Substitutions in a nanobody designed against Rof

Target, the bacterial transcriptional antiterminator Rof: MVKEADGYQPIDCALHDELLARATLRRPVELSYLDEANEERTVRGRIVDVFARDRAEYLRLEGGLEVRLDKLTRLDGEKVR

Starting nanobody, a VHH of 117 residues: QVQLVESGGGLVQAGGSLRLSCAASGITISILTMAWYRQDPGKQRALVARIGLAGFADYDDSVKGRFTISRDNAKNTVHLQMNSLKPEDTAVYYCNATRLKGLVEYWGQGTQVTVSS

Predicted structure:
């Protein structure tokens, strides 16, 4: 089994800044991420915040979805990482 | 040296209000997730409120609607406005910060809040 919080890999500083800027401006984004089954999911919405919890970094979308930042694969169609 | 220093605790009657402050030095809070925890004797510290870098606040259900966390990046402070206090809110309250890059965690020394009947 893959441990979600264990093995968190910090993301690039530029991506941090980009995500925070999006959260501040509350503009809609399209993002893709790997879910618990390692399957890529794509979602649209507004990022409402970026934060740390349980030794990992997350973003929160409107509606309550939280995505661990090292699971992101795309931001507005552009590959991240 | 990074320091978090809490103030504003004390004794208050039930139904009253207190405002806790946390002053940070040695680091700007603009890059930190800020939180308040509280600790009852013999228990682990429990989250009371957390505020992310963009200002979205989360609360424990027991304080929702009564407590408000806020951040003032210009003054490098975080506050917890505690209204409608109950005796079960009696605890030591700790300021907590986590830097996203590196996930470095910082703790204050705690401030006692005592709510009497």
């Amino acid at each position: 089994m893959v441990k979600e919080a264990d093995g968190y890999q910090p993301i690039d500083c530029a991506l941090h800044d980009e995500l925070l800027a999006r959260a501040t401006l509350r503009r809609p984004v399209e993002l893709s991420y790997l879910d618990e089954a390692n399957e890529e999911r794509t979602v649209r919405g507004r990022i409402v915040d970026v934060f740390a919890r349980d030794r990992a970094e997350y973003l929160r979308l409107e509606g309550g979805l939280e995505v661990r930042l090292d699971k992101l694969t795309r931001l507005d169609g552009e590959k991240v990482r | 040296q990074v320091q978090l220093v809490e103030s504003g605790g004390g004794l208050v009657q039930a139904g009253g209000s207190l405002r806790l402050s946390c002053a940070a030095s040695g680091i700007t809070i603009s890059i930190l997730t800020m939180a308040w925890y509280r600790q009852d004797p013999g228990k682990q510290r429990a989250l009371v409120a957390r505020i992310g870098l963009a200002g979205f606040a989360d609360y424990d259900d027991s304080v929702k609607g009564r407590f408000t966390i806020s951040r003032d990046n210009a003054k490098n402070t975080v506050h917890l406005q505690m209204n409608s206090l109950k005796p079960e809110d009696t605890a030591v309250y700790y300021c907590n910060a986590t830097r996203l890059k590196g996930l470095v965690e910082y703790w204050g020394q705690g401030t006692q809040v005592t709510v009497s009947s």

The site on Rof combined a helical stretch from C13 to T24, strand residues including V48 to R53, A56, E57 and R60, and nearby loop residues such as Y8, P10, I11, D12 and R55. In the starting design, the nanobody's CDR2 lay along Rof D49 and V50, T33 in CDR1 hydrogen-bonded to the backbone of Rof A52, and CDR3 reached toward Rof Y8, C13, H16 and E57.

All structures here were generated by modelling, and every effect on binding was predicted from them rather than measured. Numbering runs sequentially along each chain and follows no antibody scheme. Each candidate was made from, and compared with, the best design at that point, called the incumbent. Substitutions are always in the nanobody, and target residues are marked as Rof's.

1. L53H, in CDR2, was predicted to be damaging. The leucine had packed against Rof L20 while its backbone hydrogen-bonded to Rof D49 and V50. Histidine kept all of that and added a hydrogen bond to Rof T24, although the nanobody's L100 lost contact with Rof V50. A rigid, polar ring may have suited this partly nonpolar spot less well than leucine, despite the extra bond. L53 stayed.

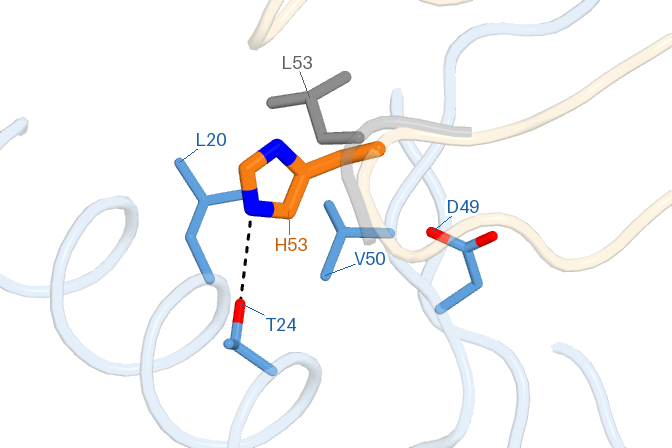
L53H beside Rof L20, T24, D49 and V50, with the old side chain in gray, the new one in orange and target residues in blue. Here and below, any dashes link polar atoms that lie close in one sampled model; the text counts only contacts that most of the models share.

2. G52Y and F56D, made together in CDR2, were predicted to be severely damaging. G52 had only grazed Rof D49, V50 and F51, whereas F56 had rested on Rof V48, D49 and R60. The variant could not be placed on Rof with confidence, so its contacts were unknown. Tyrosine may have found no room where glycine sat, or aspartate may have been repelled by Rof D49, but the pair could not be separated. Both were discarded.

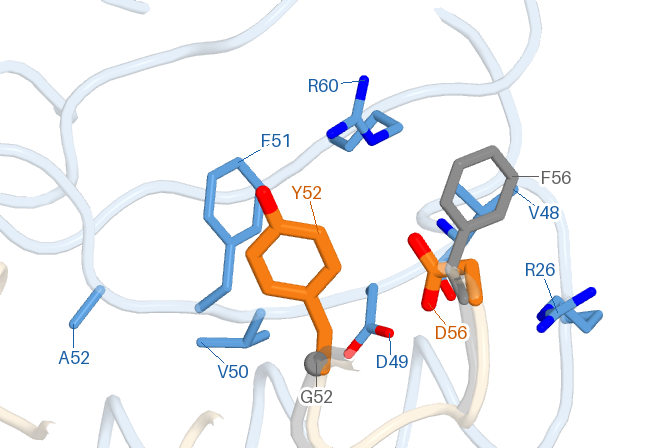
G52Y and F56D laid onto the earlier design's pose, near Rof R26, V48 to A52 and R60.

3. The prediction for L53Q was that it would be tolerated, with no clear change. Glutamine lay against Rof L20 as leucine had, and the backbone bonds to Rof D49 and V50 survived. Its flexible carbon chain probably stood in for leucine's, suggesting that some polarity was acceptable here. With nothing gained, the incumbent kept L53.

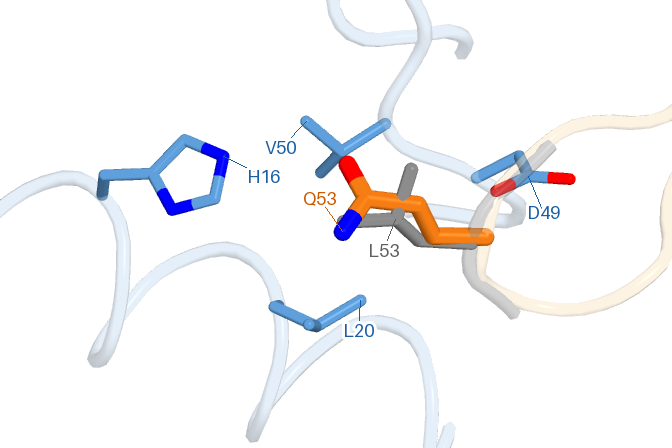
L53Q with Rof H16, L20, D49 and V50.

4. A54F, also in CDR2, was predicted to be highly advantageous. Alanine had reached only Rof D49. Phenylalanine preserved the backbone hydrogen bond to that residue and spread across Rof L20, A23, T24 and V50, while the nanobody's F56 gave up its contact with Rof V48. The ring apparently covered a largely nonpolar patch between helix and strand that a methyl group had left open. This candidate became the incumbent.

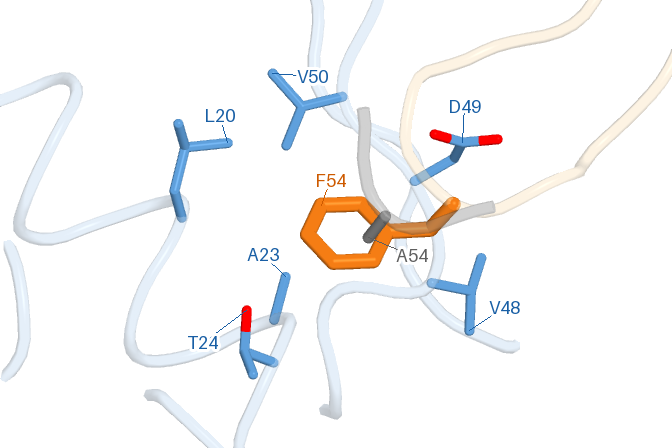
A54F among Rof L20, A23, T24, V48, D49 and V50.

5. In CDR3, K101S was predicted to be advantageous. Lysine had lain against Rof C13 and H16 and formed a salt bridge with Rof D17. Serine instead hydrogen-bonded to the backbone of Rof I11, D12 and C13, packed against Rof I11 and H16, and bonded through its own backbone to Rof E57. Meanwhile the nanobody's R99 took over the salt bridge and settled against Rof H16, though L100 left Rof V50 and F51. The likely benefit was that a short polar side chain could nestle against the Rof loop while a neighbour supplied the charge. S101 was carried forward alongside F54.

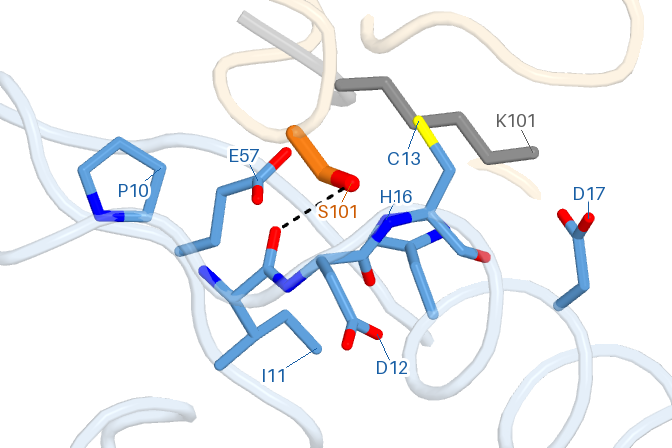
K101S with Rof P10 to C13, H16, D17 and E57.

6. Combining F54Y in CDR2 with R99L in CDR3 was predicted to be damaging. Tyrosine covered much the same patch as phenylalanine and added hydrogen bonds to Rof T24 and the backbone of Rof L20. Leucine at 99, however, made no lasting contact, where arginine had engaged Rof H16 and D17. The pose shifted, and the nanobody's L100 moved from Rof Y8, P10 and R55 toward Rof H16, V50 and F51. The lost salt bridge was a plausible cause, but tyrosine's own effect remained unknown. Neither substitution was kept.

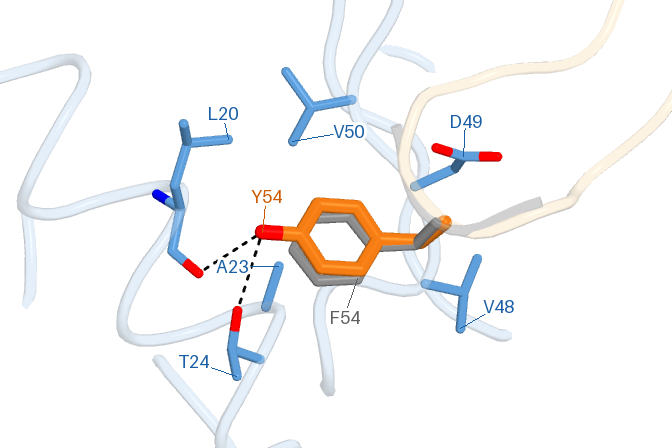
F54Y with Rof L20, A23, T24 and V48 to V50.

7. F54G together with T98I, in CDR3, was predicted to be tolerated, leaving the design about level with the incumbent. Glycine retained the backbone bond to Rof D49 but none of the ring's packing, and the neighbouring G55 lost its own bond to that residue. Isoleucine only brushed Rof A52 and R55, where threonine had packed on Rof A52, and the nanobody's R99 gained a hydrogen bond to Rof H16. Given candidate 4, the result was surprising. A gain in CDR3 may have offset a loss in CDR2, but the contacts did not settle it. The incumbent stood.

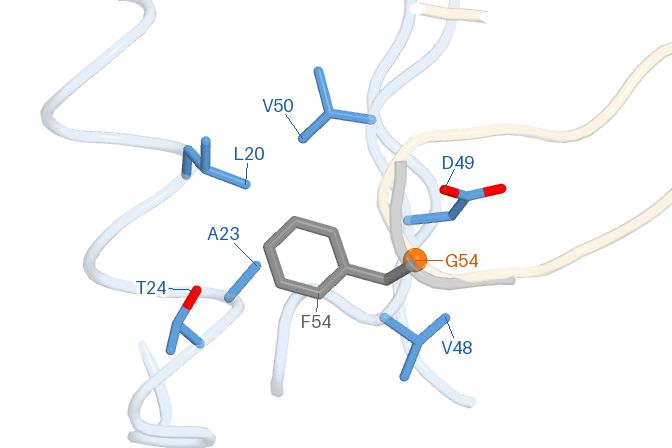
F54G with Rof L20, A23, T24 and V48 to V50.

8. Taken alone, F56E was predicted to be damaging. Phenylalanine had packed against Rof D49 and R60. Glutamate touched Rof V48 and D49 and kept the backbone bond, but formed no salt bridge with Rof R60. The pose moved, separating the nanobody's R99 from Rof H16 and D17. An acid next to Rof D49 was probably a poor exchange for a flat ring, which would also fit candidate 2. F56 was retained.

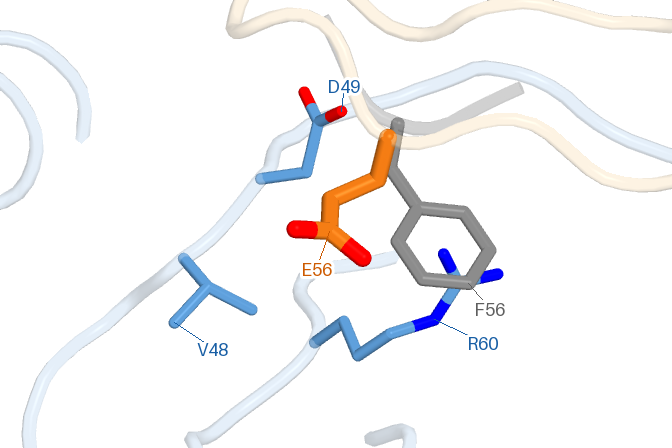
F56E next to Rof V48, D49 and R60.

9. L100E, in CDR3, was predicted to be damaging. Leucine had been seated among Rof Y8, P10, R55, A56 and E57, with a backbone hydrogen bond to the last of these. In a shifted pose, glutamate lay against Rof F51, A52 and E57 instead. The nanobody's R99 lost its salt bridge, and S101 lost its bond to Rof I11. Placing a carboxylate in a partly hydrophobic site beside Rof E57 seemed to unsettle the loop on both sides. Leucine remained.

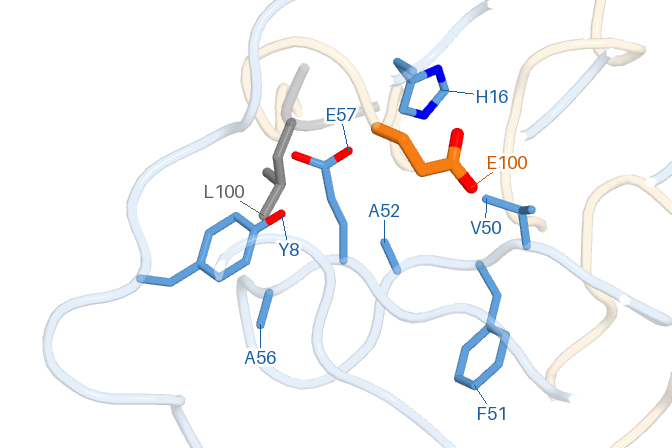
L100E with Rof Y8, H16, V50 to A52, A56 and E57.

10. The CDR3 pair R99L and S101G came out as damaging in the prediction. Leucine again failed to replace arginine's contacts with Rof H16 and D17. Glycine kept the backbone bond to Rof E57 but lost serine's bonds to Rof I11, D12 and C13. As the pose shifted, the nanobody's L100 slid from Rof Y8 and P10 toward Rof H16, V50 and F51. The polar residues flanking L100 may have been holding it in place, though this candidate could not apportion the loss. It was dropped.

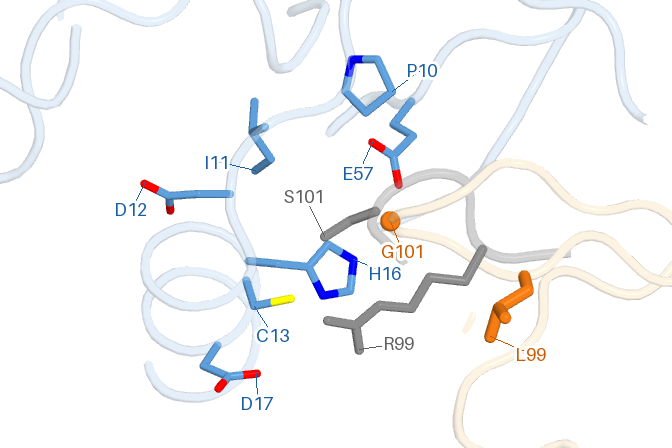
R99L and S101G with Rof P10 to C13, H16, D17 and E57.

11. For L53Y, the predicted effect was strongly damaging. Tyrosine kept leucine's backbone bonds and its contact with Rof L20, and added packing on Rof H16 and V50 and a hydrogen bond to Rof H16. Over in CDR3, however, S101 lost its bonds to Rof D12 and C13, and L100 left Rof P10. The long ring may have crowded the region around Rof H16, which CDR3 also used. As with histidine, a new local bond came with a poorer prediction overall, and L53 was kept.

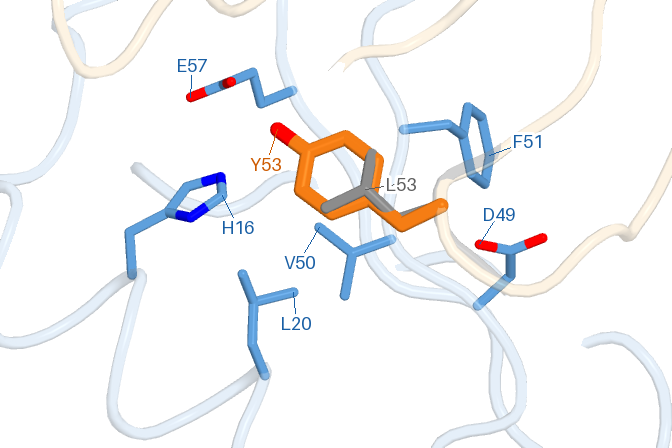
L53Y with Rof H16, L20, D49 to F51 and E57.

12. T33S, in CDR1, was predicted to be damaging. Like threonine, serine hydrogen-bonded to the backbone of Rof A52 and packed against that residue, and it also touched Rof F51. Yet the pose changed, with the nanobody's R99 leaving Rof H16 and D17 and L100 leaving Rof Y8. The local contacts did little to explain this, though threonine's methyl group may have helped set the angle of approach. The incumbent was unchanged.

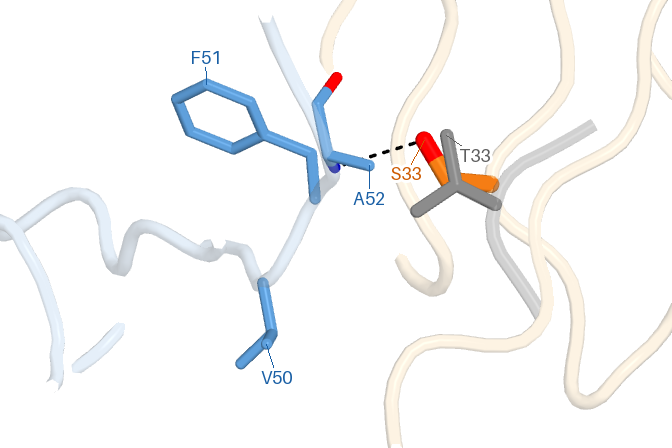
T33S against Rof V50, F51 and A52.

13. T98L with V104L, both in CDR3, was predicted to be advantageous. Leucine at 98 packed on Rof A52 as threonine had, and neither valine nor leucine at 104 touched Rof consistently. The new contact was a hydrogen bond from the nanobody's R99 to Rof H16, also seen in candidate 7 when position 98 became hydrophobic. Better support for the loop's shape was a possible reason, but neither substitution could be credited individually. Both joined F54 and S101 in the new incumbent.

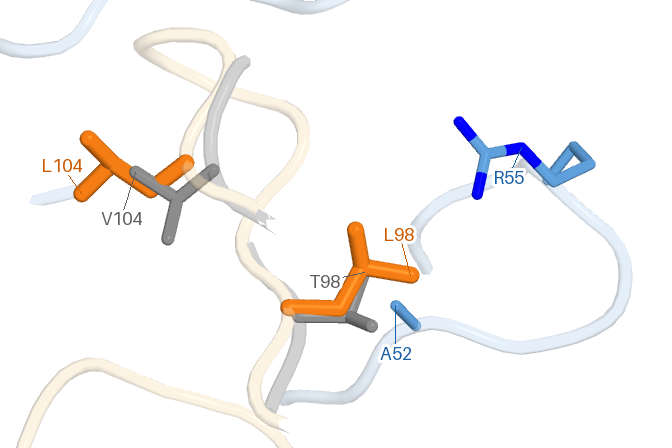
T98L and V104L with Rof A52 and R55.

14. Reverting position 54 with F54A was predicted to be damaging. Alanine still contacted Rof D49 but gave up the ring's packing on Rof L20 and A23, and the nanobody's L53 lost Rof V50. A salt bridge between the nanobody's D58 and Rof R60 appeared, evidently without making up the difference. This single substitution supported the reading of candidate 4, so F54 stayed.

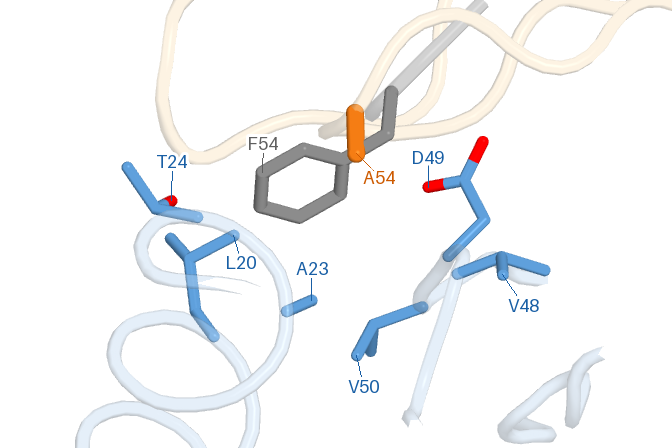
F54A with Rof L20, A23, T24 and V48 to V50.

15. S101G, this time by itself, was predicted to be damaging. Serine's hydrogen bonds to Rof I11, D12, C13 and E57 disappeared, leaving glycine in faint contact with Rof P10 and E57. The nanobody's L100 also came away from Rof P10. Serine's advantage over lysine therefore seemed to involve its hydroxyl as well as its small size. The incumbent held.

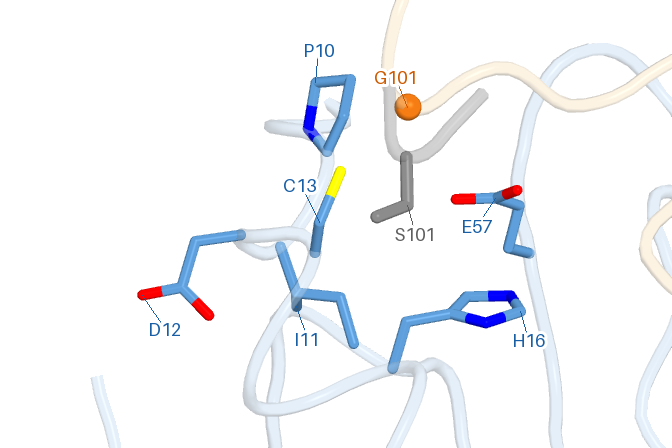
S101G with Rof P10 to C13, H16 and E57.

16. L53V was predicted to be tolerated, making no real difference. Valine matched leucine's packing on Rof L20 and V50 and its backbone bonds. In CDR1, I31 gained contact with Rof L20 and T33 with Rof F51. Position 53 thus appeared to accept modest side chains without rings, whose common feature was leaving the backbone pairing and its surroundings undisturbed. Valine was not adopted.

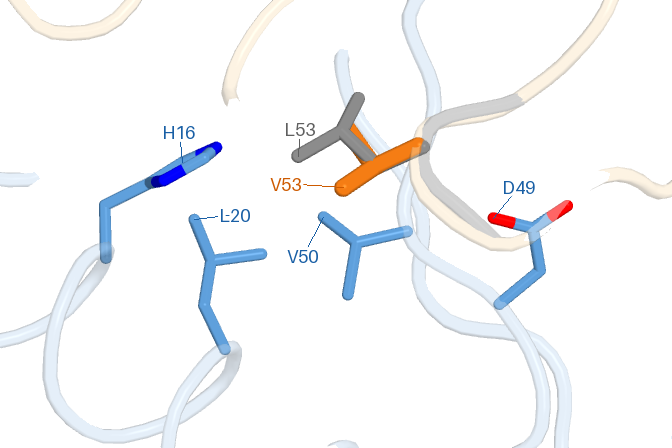
L53V with Rof H16, L20, D49 and V50.

17. With S101D, the prediction was for a severely damaging effect. Aspartate still touched Rof H16, but lost serine's hydrogen bonds and brought its negative charge close to Rof E57. The nanobody's R99 also lost its hold on Rof H16 and D17. Repulsion was a likely cause, and backbone carbonyls that could accept a bond from a hydroxyl would have little use for a carboxylate. The candidate was set aside.

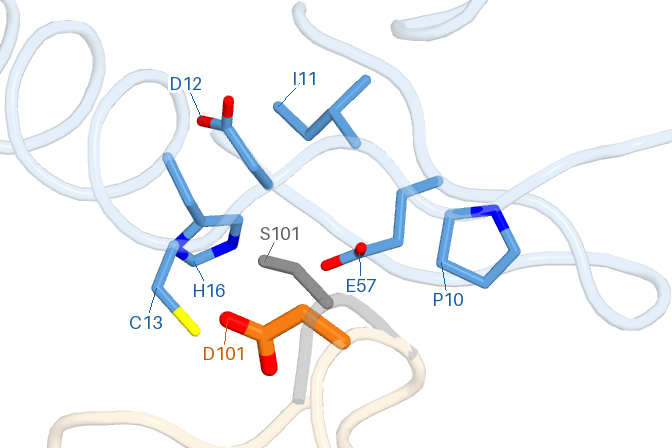
S101D with Rof P10 to C13, H16 and E57.

18. S101V was predicted to be damaging. Valine packed against Rof C13 and H16 and kept the backbone bond to Rof E57, but had no hydroxyl to bond with the backbone of Rof I11, D12 and C13. The nanobody's R99 lost its packing on Rof H16, and L100 lost Rof P10. Nonpolar contact apparently could not replace those hydrogen bonds, and serine was retained.

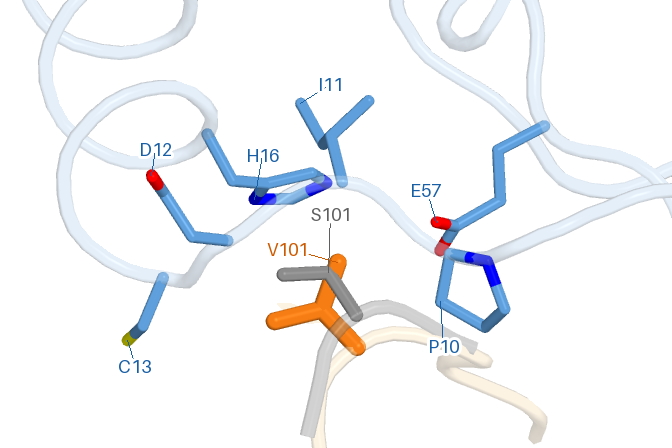
S101V with Rof P10 to C13, H16 and E57.

The best design overall was candidate 13, carrying A54F, T98L, K101S and V104L. It was predicted to be far better than the starting nanobody, and its interface was modelled with confidence.

Final nanobody: QVQLVESGGGLVQAGGSLRLSCAASGITISILTMAWYRQDPGKQRALVARIGLFGFADYDDSVKGRFTISRDNAKNTVHLQMNSLKPEDTAVYYCNALRLSGLLEYWGQGTQVTVSS

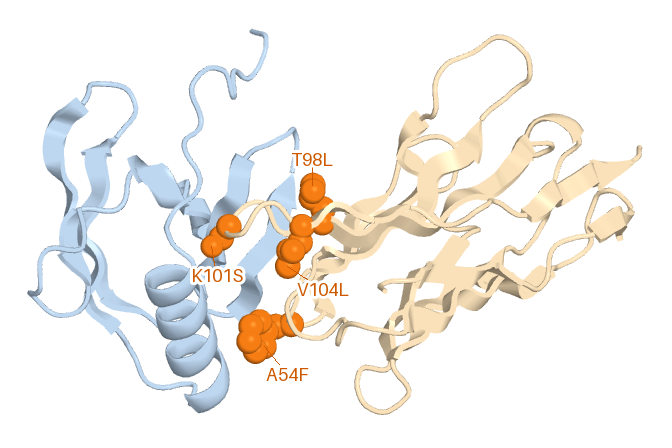
The whole final complex, with Rof in pale blue, the nanobody in pale orange and side chains that differ from the start as orange spheres.

Against Rof, the predictions favored a CDR2 whose backbone, from 53 to 56, hydrogen-bonded along Rof D49 and V50. On that frame they preferred a modest side chain at 53, where leucine, valine and glutamine were comparable, and phenylalanine at 54 to cover Rof L20 and A23, although the glycine-containing pair left some doubt about how essential that ring was. They also favored keeping phenylalanine at 56 against Rof D49 and R60, and threonine at 33 against Rof A52.

In CDR3, the predictions favored leucine at 100 beside Rof Y8 and P10, and serine at 101, where a small hydrogen-bond donor could reach the backbone of Rof I11 to C13. Arginine at 99, facing Rof H16 and D17, looked worth keeping, though it was never changed alone. Leucines at 98 and 104 were supported only as a pair. The predictions disfavored rings at 53, acids at 56, 100 and 101 near Rof D49 or E57, and new local contacts that came at the expense of CDR3's hold on the target.